# Fitting a nanobody to a PIN family protein

Our starting design was a 126-residue nanobody, modelled with its three CDR loops against a largely helical, acidic face of its target. That target was a putative toxin-antitoxin system toxin component of the PIN family, from Candidatus Kerfeldbacteria.

Target sequence: MQRIILDTNVLVDGVQDENSHTYRIISLCIEGRVQAVLSHPIKKENDLLARQLINDEEYLNIIDDYYDSADLIQVKNKTHIIEDDREDDKFIQAALDGNVNVIISSDHHLLDIGEFQNVKIMSPQEYWNYYKSQNGEEHEEWQEWLQGIGIQ

Starting nanobody: QVQLQESGGGLVQAGGSLTLSCAVSGLTFRIILAGWFRQAPGKEREFVAAIIGPRDRTYYTDSVKGRFTISRDNAKNTVFLQMNSLKPEDTAVYYCAASTDYLQFRAREESAYDYWGQGTQVTVSS

Predicted starting complex, target first:
């Protein structure tokens, strides 16, 4: 099962848009198809921004379900590879100590890294496409869409 | 192959109680959303109750709220519907349904459910 980290802005913005790739990725985590990973610093940032920026309790409920699905790990390394943004070092550090496969972000500082120590960095759209390619035709929504437009 | 099997239906007097059970087998992934729907003779199938995990939030149609309770036992892959204070209007075939998808905003919709049981008859006499 893949282990992932979501960037905070991706989580908060994406949870509020039911049609977003991020919303689908959060749903995969809650469903137990993908393992979300958090560290204490990441969870603290997630919760602070979610409570500040999200007014609808139903979206906050989704974030609570996401937290319940996550593997909360302790970070011990002090790796620094982001040239201009120390706030993003927490995602790198958690990925290394959490045995994470992918960091999902829209931040160009992270995306420009591409990959480090077998940790890939992807946009939400890139990860969704990657997930589908690894799981083939198993996603029922994709198959229903294809049938609805007559492609087989 | 995923199979849902309802049990616990039957004939009961008005004011009585029944517990419906739905045993789920053959799933590769855990059930995230489970629900009960019912179809009375000559009517369209309607939503009754749903439960969505991991925190087991519940939803009910207005006519059963306070009388019916949906629950589940994840260790046994079983969904329950406790029906109290039954009325003749509750007479229907009751269907268990399930999904492995997290569809919080669609829990009342038949299209949210991928797996369906064959139904169990509940008859409430006056």
């Amino acid at each position: 099962m893949q282990r992932i980290i979501l960037d905070t802005n991706v989580l908060v913005d994406g949870v509020q848009d039911e049609n977003s790739h991020t919303y689908r990725i959060i749903s995969l985590c809650i469903e137990g198809r993908v393992q979300a990973v958090l560290s204490h610093p990441i969870k603290k940032e997630n919760d602070l921004l979610a409570r500040q920026l999200i007014n609808d309790e139903e979206y906050l409920n989704i974030i609570d379900d996401y937290y319940d699905s996550a593997d909360l790990i302790q970070v011990k390394n002090k790796t620094h590879i982001i040239e201009d943004d120390r706030e993003d070092d927490k995602f790198i550090q958690a990925a290394l100590d959490g045995n994470v496969n992918v960091i999902i972000s829209s931040d160009h500082h992270l995306l420009d890294i591409g990959e480090f120590q077998n940790v890939k960095i992807m946009s939400p759209q890139e990860y969704w496409n990657y997930y589908k390619s690894q799981n083939g035709e198993e996603h029922e929504e994709w198959q229903e869409w294809l049938q609805g437009i007559g492609i087989q | 192959q995923v199979q849902l099997q309802e049990s616990g239906g039957g004939l009961v007097q008005a004011g009585g109680s029944l517990t419906l059970s739905c045993a789920v087998s053959g799933l590769t992934f855990r059930i995230i959303l489970a629900g009960w729907f019912r179809q009375a003779p000559g009517k369209e199938r309607e939503f009754v109750a749903a439960i969505i995990g991991p925190r087991d939030r519940t939803y009910y149609t207005d006519s059963v709220k306070g009388r019916f309770t949906i629950s589940r036992d994840n260790a046994k892959n079983t969904v329950f519907l406790q029906m109290n204070s039954l009325k003749p209007e509750d007479t229907a075939v009751y269907y268990c349904a399930a999904s492995t998808d997290y569809l919080q905003f669609r829990a009342r919709e038949e299209s949210a459910y991928d797996y369906w049981g064959q139904g169990t008859q509940v008859t409430v006499s006056s």

Every structure and binding effect here was inferred by computation, not observed. Residues are numbered sequentially along each chain, without an antibody numbering scheme.

Let's get our bearings. The binder's CDR1 lay against target I30, E31 and R33, while CDR2 offered arginines to target D64, D65 and D68. CDR3 stretched from target R33 across to Y59 and I62. A script chose the substitutions, all in the binder, and each was made on the running best, initially the starting design.

## 1. Y102L

We began in CDR3 with Y102L. The tyrosine rested against target S27, I30, E31, I62 and D65, hydrogen bonding to D65 through its side chain and to E31 through its backbone. With leucine in place, the binder was predicted to fall far short of the running best. No reliable pose emerged, suggesting that hydrophobicity alone could not replace tyrosine.

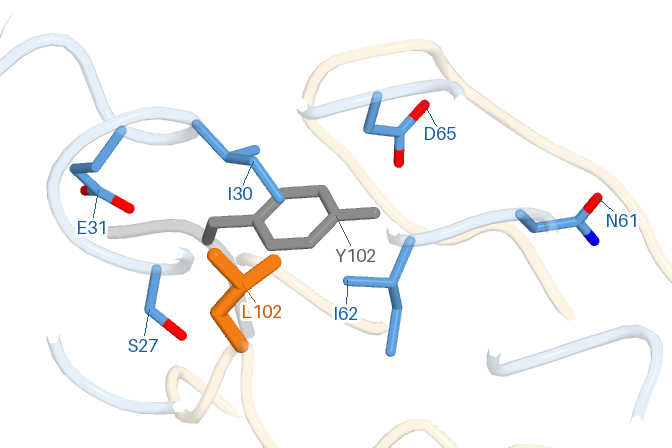
Y102L near target S27, I30, E31, I62 and D65, with the old side chain gray, the new one orange and target residues blue. Dashes in these pictures mark polar contacts in a single prediction; the text counts only contacts that most of the models share.

## 2. Y102N

Y102N put a small amide where the ring had reached target I62 and D65. The model said this weakened the interface. Asparagine kept the contacts with target S27, I30 and E31 and added a hydrogen bond to S27, but lost I62 and D65. Binder Q104 moved its hydrogen bond from the target's E58 backbone to D65. These new bonds probably made up only part of the loss.

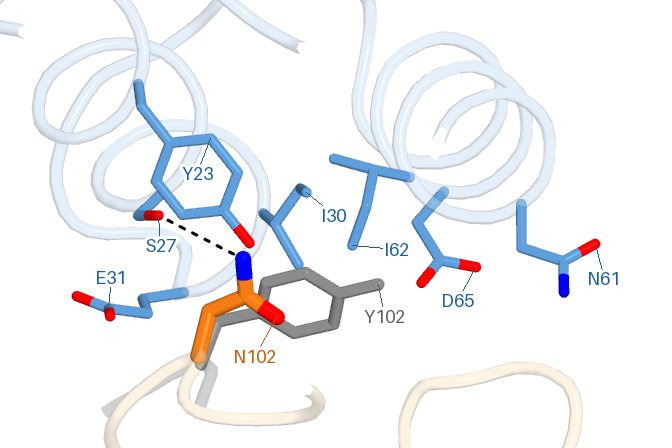
Y102N among target S27, I30, E31, I62 and D65.

## 3. R55F

Over in CDR2, R55F replaced an arginine that leaned on target D64 and formed salt bridges with D64 and D68. Against the running best, the computed outcome was strongly negative for binding. The variant could not be placed with confidence. Presumably a neutral ring was a poor partner for that row of carboxylates.

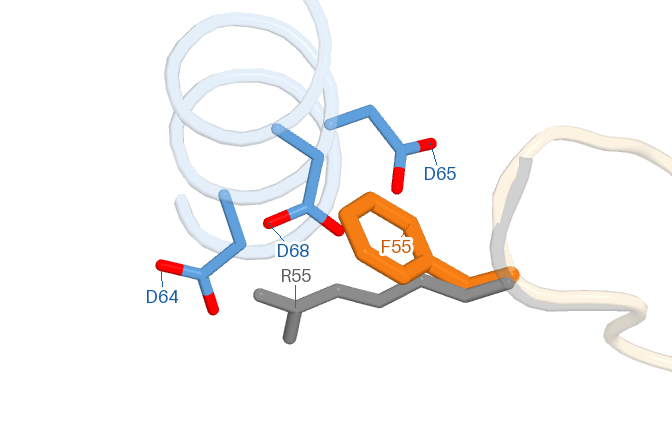
R55F laid onto the earlier pose, beside target D64, D65 and D68.

## 4. R55P

R55P exchanged the same partner of target D64 and D68 for proline. If the binder acquired it, the complex was expected to be far less stable. Again there was no dependable pose. Proline may have strained the loop, but the simplest reading is what it shared with phenylalanine: the positive charge was gone.

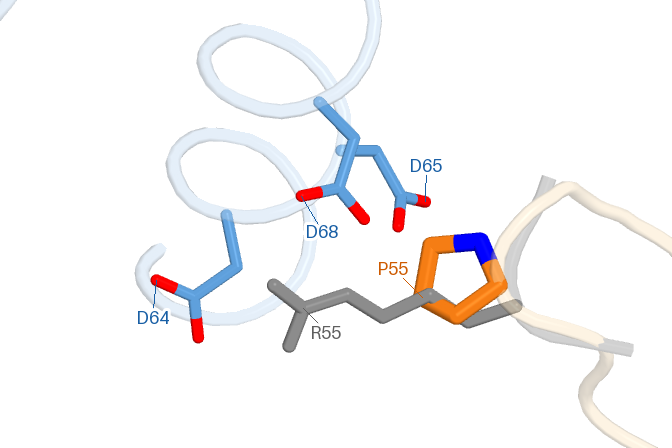
R55P superimposed on the earlier pose, with target D64, D65 and D68.

## 5. F29A

In CDR1, F29A cut back a ring that lay against target R33. Applied to the running best, it heavily disfavored predicted binding, and the model settled on no clear arrangement. Aromatic rings stack well against arginine, so the loss of that contact is a plausible cause, although the ring may also have supported its own loop.

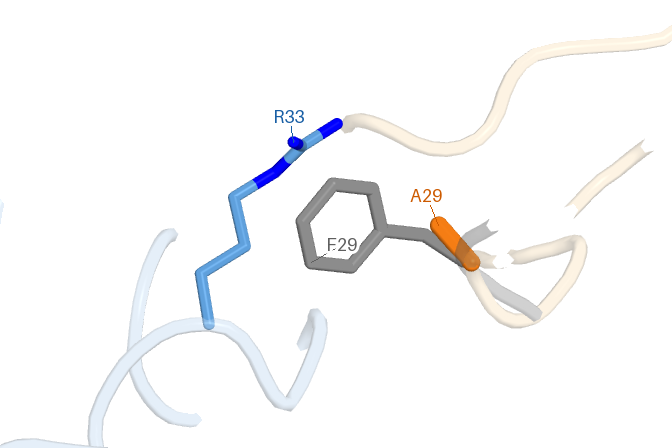
F29A placed on the earlier pose, next to target R33.

## 6. R30F

Next door, R30F removed the binder arginine that hydrogen bonded to the backbone of target I30. With this substitution, the modelled binder greatly underperformed the running best. Its pose was uncertain, but phenylalanine's side chain cannot donate a hydrogen bond, which may explain the loss.

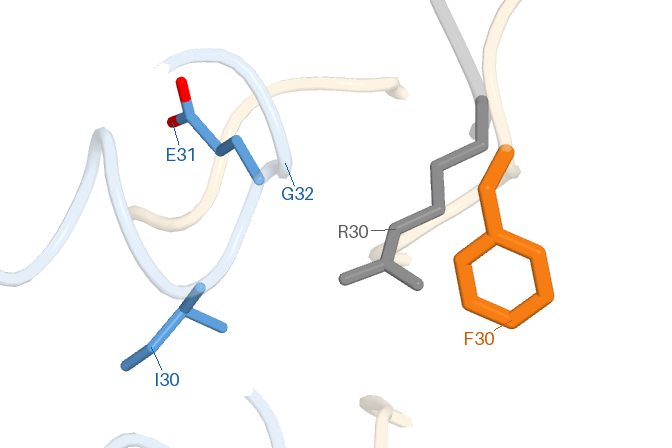
R30F beside target I30, E31 and G32.

## 7. Y102R

Y102R brought a positive charge to the site where tyrosine touched target E31 and D65, along with I30 and I62. The model said it weakened the interface severely, and offered no trustworthy pose. Despite the acidic neighbors, a flexible, charged chain probably could not fill the space between the isoleucines as the ring had.

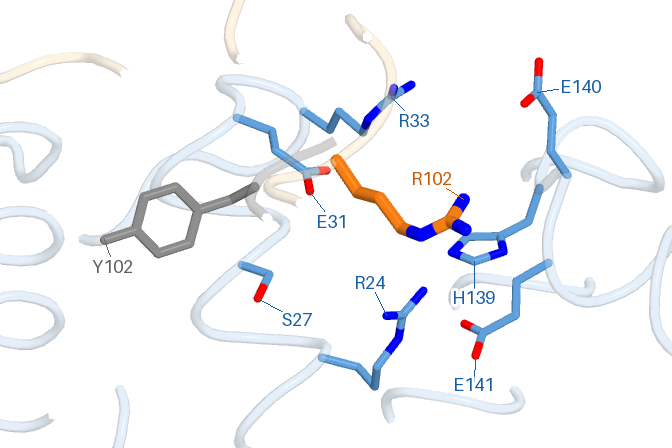
Y102R laid onto the earlier pose, with target R24, S27, E31, R33 and E141.

## 8. F105Y

F105Y added a hydroxyl to a CDR3 ring nestled among target E18, Y23, E58, Y59 and I62. The computed comparison with the running best was negative for binding. Tyrosine held on to E58, Y59 and I62 but lost E18 and Y23. Perhaps the ring had to shift to accommodate its polar tip.

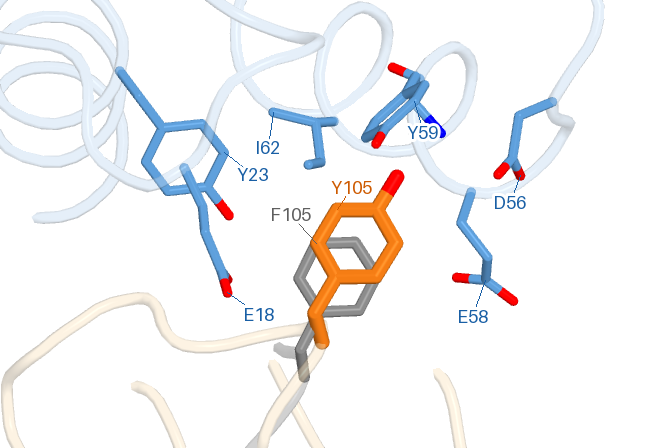
F105Y among target E18, Y23, E58, Y59 and I62.

## 9. Y102V

Y102V put a short, branched side chain in place of the tyrosine spanning target I30 to D65. Assuming this change, the predicted complex was much less stable, with no well-defined pose. Like leucine, valine lacked both the flat ring and the hydroxyl, and it probably suffered for the same reason.

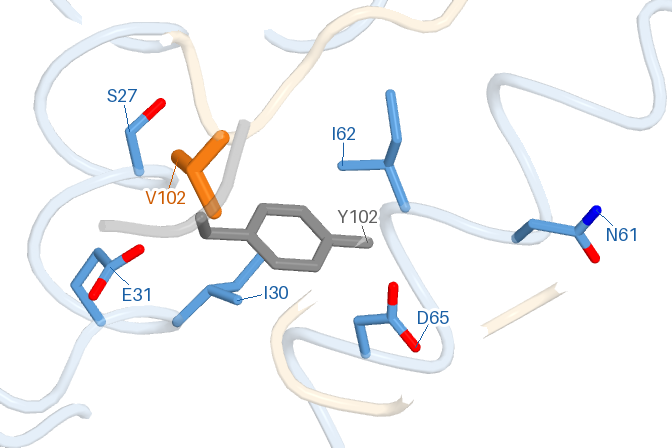
Y102V near target S27, I30, E31, I62 and D65.

## 10. Y102D

Y102D introduced an acid where tyrosine had hydrogen bonded to target E31 and D65. Applied to the running best, it was predicted to disfavor binding sharply. We had no reliable structure to inspect, but repulsion from those target acids likely compounded the lost packing.

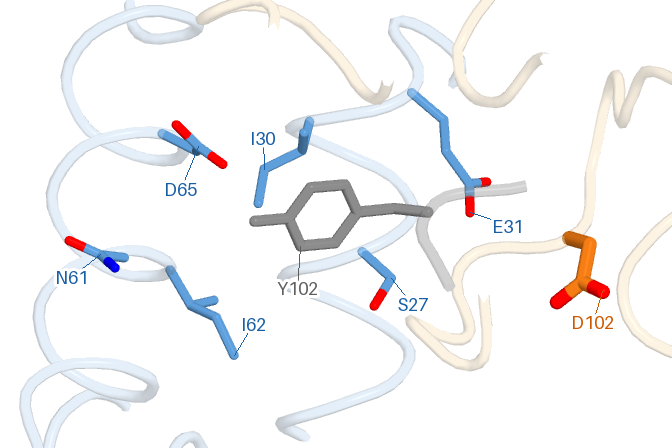
Y102D superimposed on the earlier pose, with target I30, E31, I62 and D65.

## 11. D101R

D101R reversed the charge of a CDR3 aspartate that formed a salt bridge with target R33 but also sat close to the negative E31. With arginine in place, the binder was predicted to outperform the running best, and we carried D101R forward. The salt bridge disappeared, and the arginine only grazed E31, so new contacts did not explain the gain. Relief of repulsion from an acidic surface is a reasonable guess.

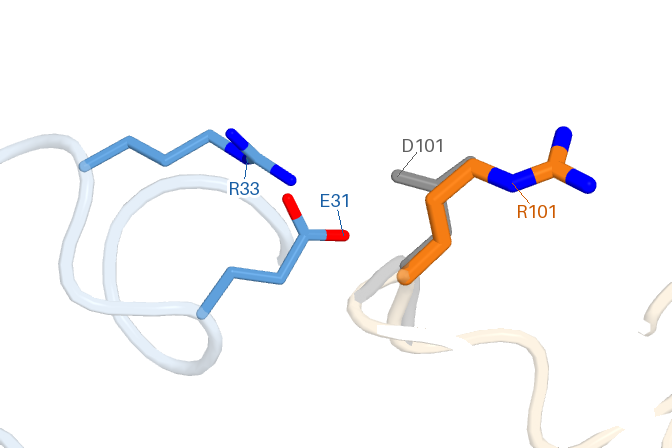
D101R beside target E31 and R33.

## 12. R57T

R57T shortened a CDR2 arginine that rested on target N61 and formed a salt bridge with D65. The model said it strengthened the interface, so it joined D101R in the running best.

Threonine hydrogen bonded to target N61. Around it, binder P54 gained packing against target I30 and D68, binder R30 regained its bond to the I30 backbone, and binder R55 lost its salt bridge to D68. The smaller residue may have let the loops settle more closely, outweighing the lost charge pairing.

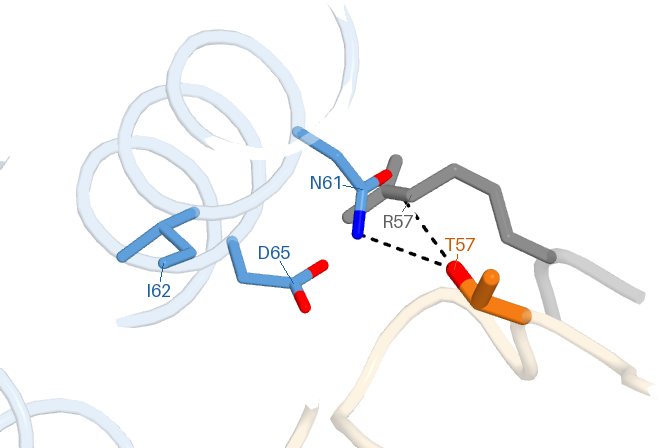
R57T beside target N61, I62 and D65.

## 13. Y102F

Y102F removed only the hydroxyl, the group that bonded to target D65. Computed against the running best, the outcome was negative for binding. The ring still touched target S27, I30, E31 and I62, but no longer D65. Binder R55 traded its D65 salt bridge and N61 backbone bond for packing and a backbone hydrogen bond with D65, and binder T100 lost its backbone bond to target R33. The hydroxyl thus appeared to matter even with the ring preserved.

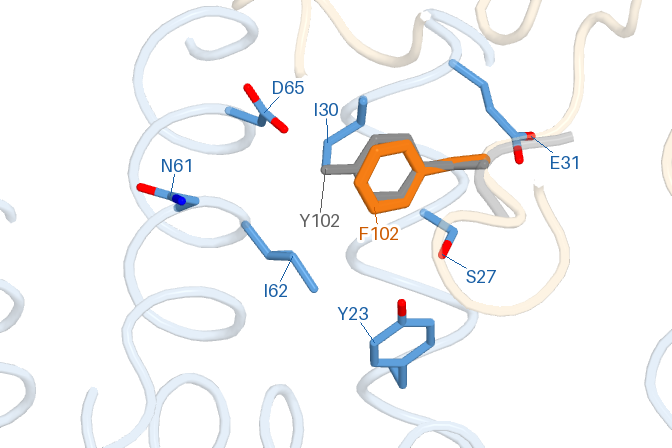
Y102F among target S27, I30, E31, I62 and D65.

## 14. G53V

G53V added a side chain to a CDR2 glycine that only brushed target D65. Should the binder acquire it, the complex was expected to be far less stable. Valine made glancing contact with target I30, and binder Y102 lost its packing on target S27. Such small changes hardly explain so large a drop. The loop may have needed glycine's compactness or backbone freedom.

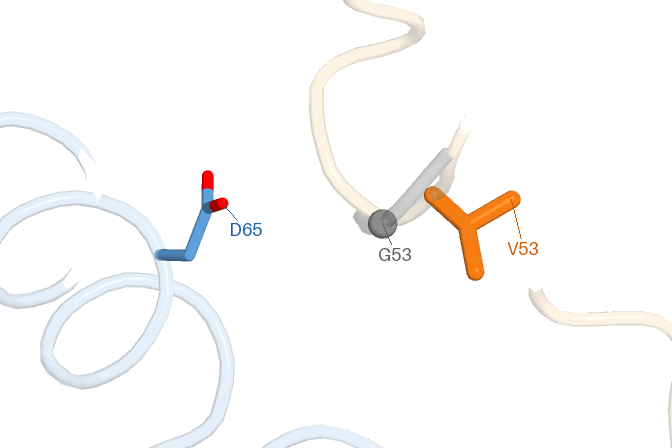
G53V near target D65.

## 15. F105S

F105S took away the ring lying among target E18, Y23, E58, Y59 and I62. Applied to the running best, it disfavored modelled binding. Serine scarcely reached E18 and E58, while binder P54 lost target I30 and binder T100 lost its backbone bond to target R33. Together with F105Y, this suggested a site suited to a plain, nonpolar ring.

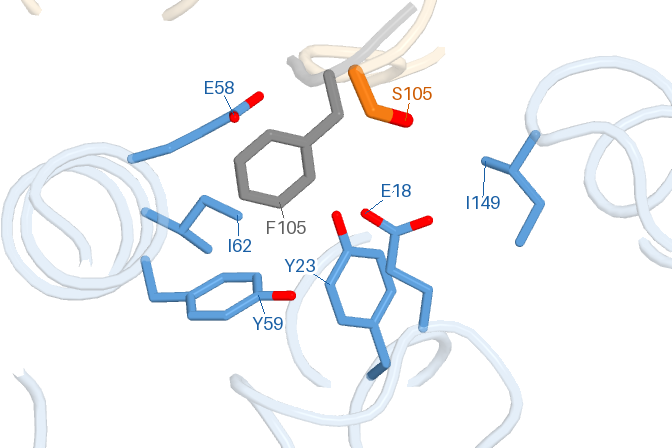
F105S among target E18, Y23, E58, Y59 and I62.

## 16. Y102E

Y102E placed a longer acid than aspartate at the tyrosine's seat between target E31 and D65. With glutamate there, the binder fell far below the running best in the prediction, and its placement was unresolved. Extra reach presumably did nothing to ease charge repulsion or replace the ring.

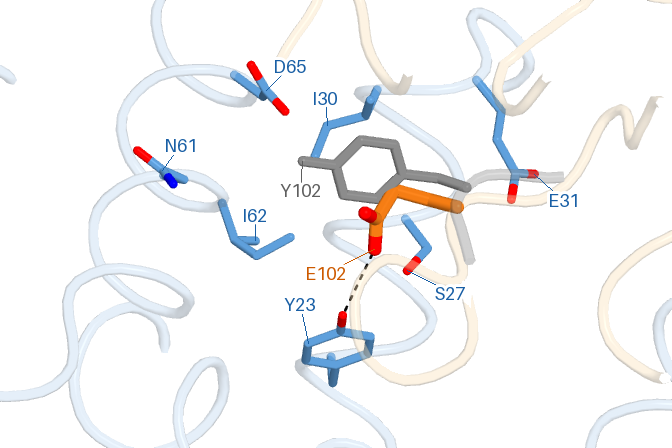
Y102E near target S27, I30, E31, I62 and D65.

## 17. Q104Y

Q104Y enlarged a CDR3 glutamine that, by then, touched target I62 and hydrogen bonded to N61 and the E58 backbone. The model said it strengthened the interface, and it entered the running best. Tyrosine gave up the E58 bond, kept one to N61, and lay against E58, N61 and I62. Its broad ring probably covered more of the helix while still offering a polar group.

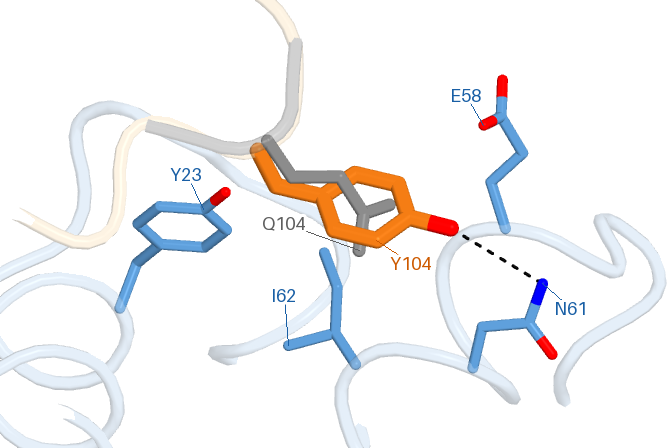
Q104Y beside target Y23, E58, N61 and I62.

## 18. Y102N

This round repeated Y102N, now alongside D101R, R57T and Q104Y, with the tyrosine still reaching target I62 and D65. The computed outcome against the running best was strongly negative for binding. Asparagine made the same contacts with target S27, I30 and E31 as before, while binder P54 lost target D68 and binder Y104 lost its hydrogen bond to target N61. Why a larger penalty than in round 2? Possibly because binder Q104 was no longer there to pick up D65.

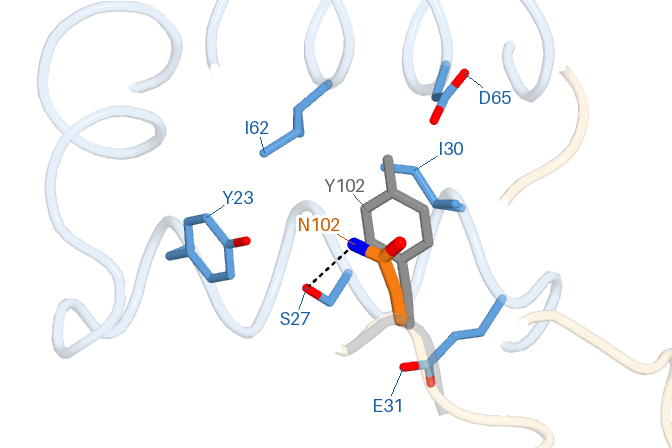
Y102N with target Y23, S27, I30, E31, I62 and D65.

## The overall best and what the target wants

The overall best carried D101R, R57T and Q104Y. It was predicted to bind far better than the start, with a confidently modelled interface.

Final nanobody: QVQLQESGGGLVQAGGSLTLSCAVSGLTFRIILAGWFRQAPGKEREFVAAIIGPRDTTYYTDSVKGRFTISRDNAKNTVFLQMNSLKPEDTAVYYCAASTRYLYFRAREESAYDYWGQGTQVTVSS

In this model the binder also met the target's C-terminal region. Binder R101 lay against target E144, W145 and G148, contacts not seen when it was introduced. Binder R106 hydrogen bonded to the G148 backbone, and binder Y115 to E144.

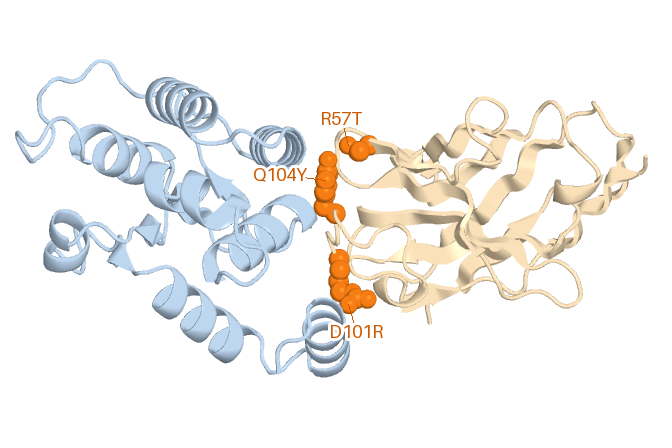
The whole final complex, with the target pale blue, the binder pale orange and the side chains that differ from the start as orange spheres.

So what should we take home? The predictions favored an aromatic CDR3 gathered around target I62. Tyrosine at binder position 102 beat every replacement tried, apparently because it supplied both a ring against target I30 and I62 and a hydroxyl for D65. Beside it, the predictions preferred tyrosine at 104, along target E58 and N61, and phenylalanine at 105, against target Y59.

Around that center, they favored a binder with a ring at 29 against target R33, arginine at 30 for the target backbone, glycine at 53, and arginine at 55 facing the aspartates. Positive charge was useful selectively: arginine beat aspartate at 101, yet a small, polar threonine beat arginine at 57.

The predictions argued against acids at binder positions 101 and 102, aliphatic or other stand-ins for Y102, added bulk at 53, polar groups at 105, and trading the arginines at 30 or 55 for nonpolar residues.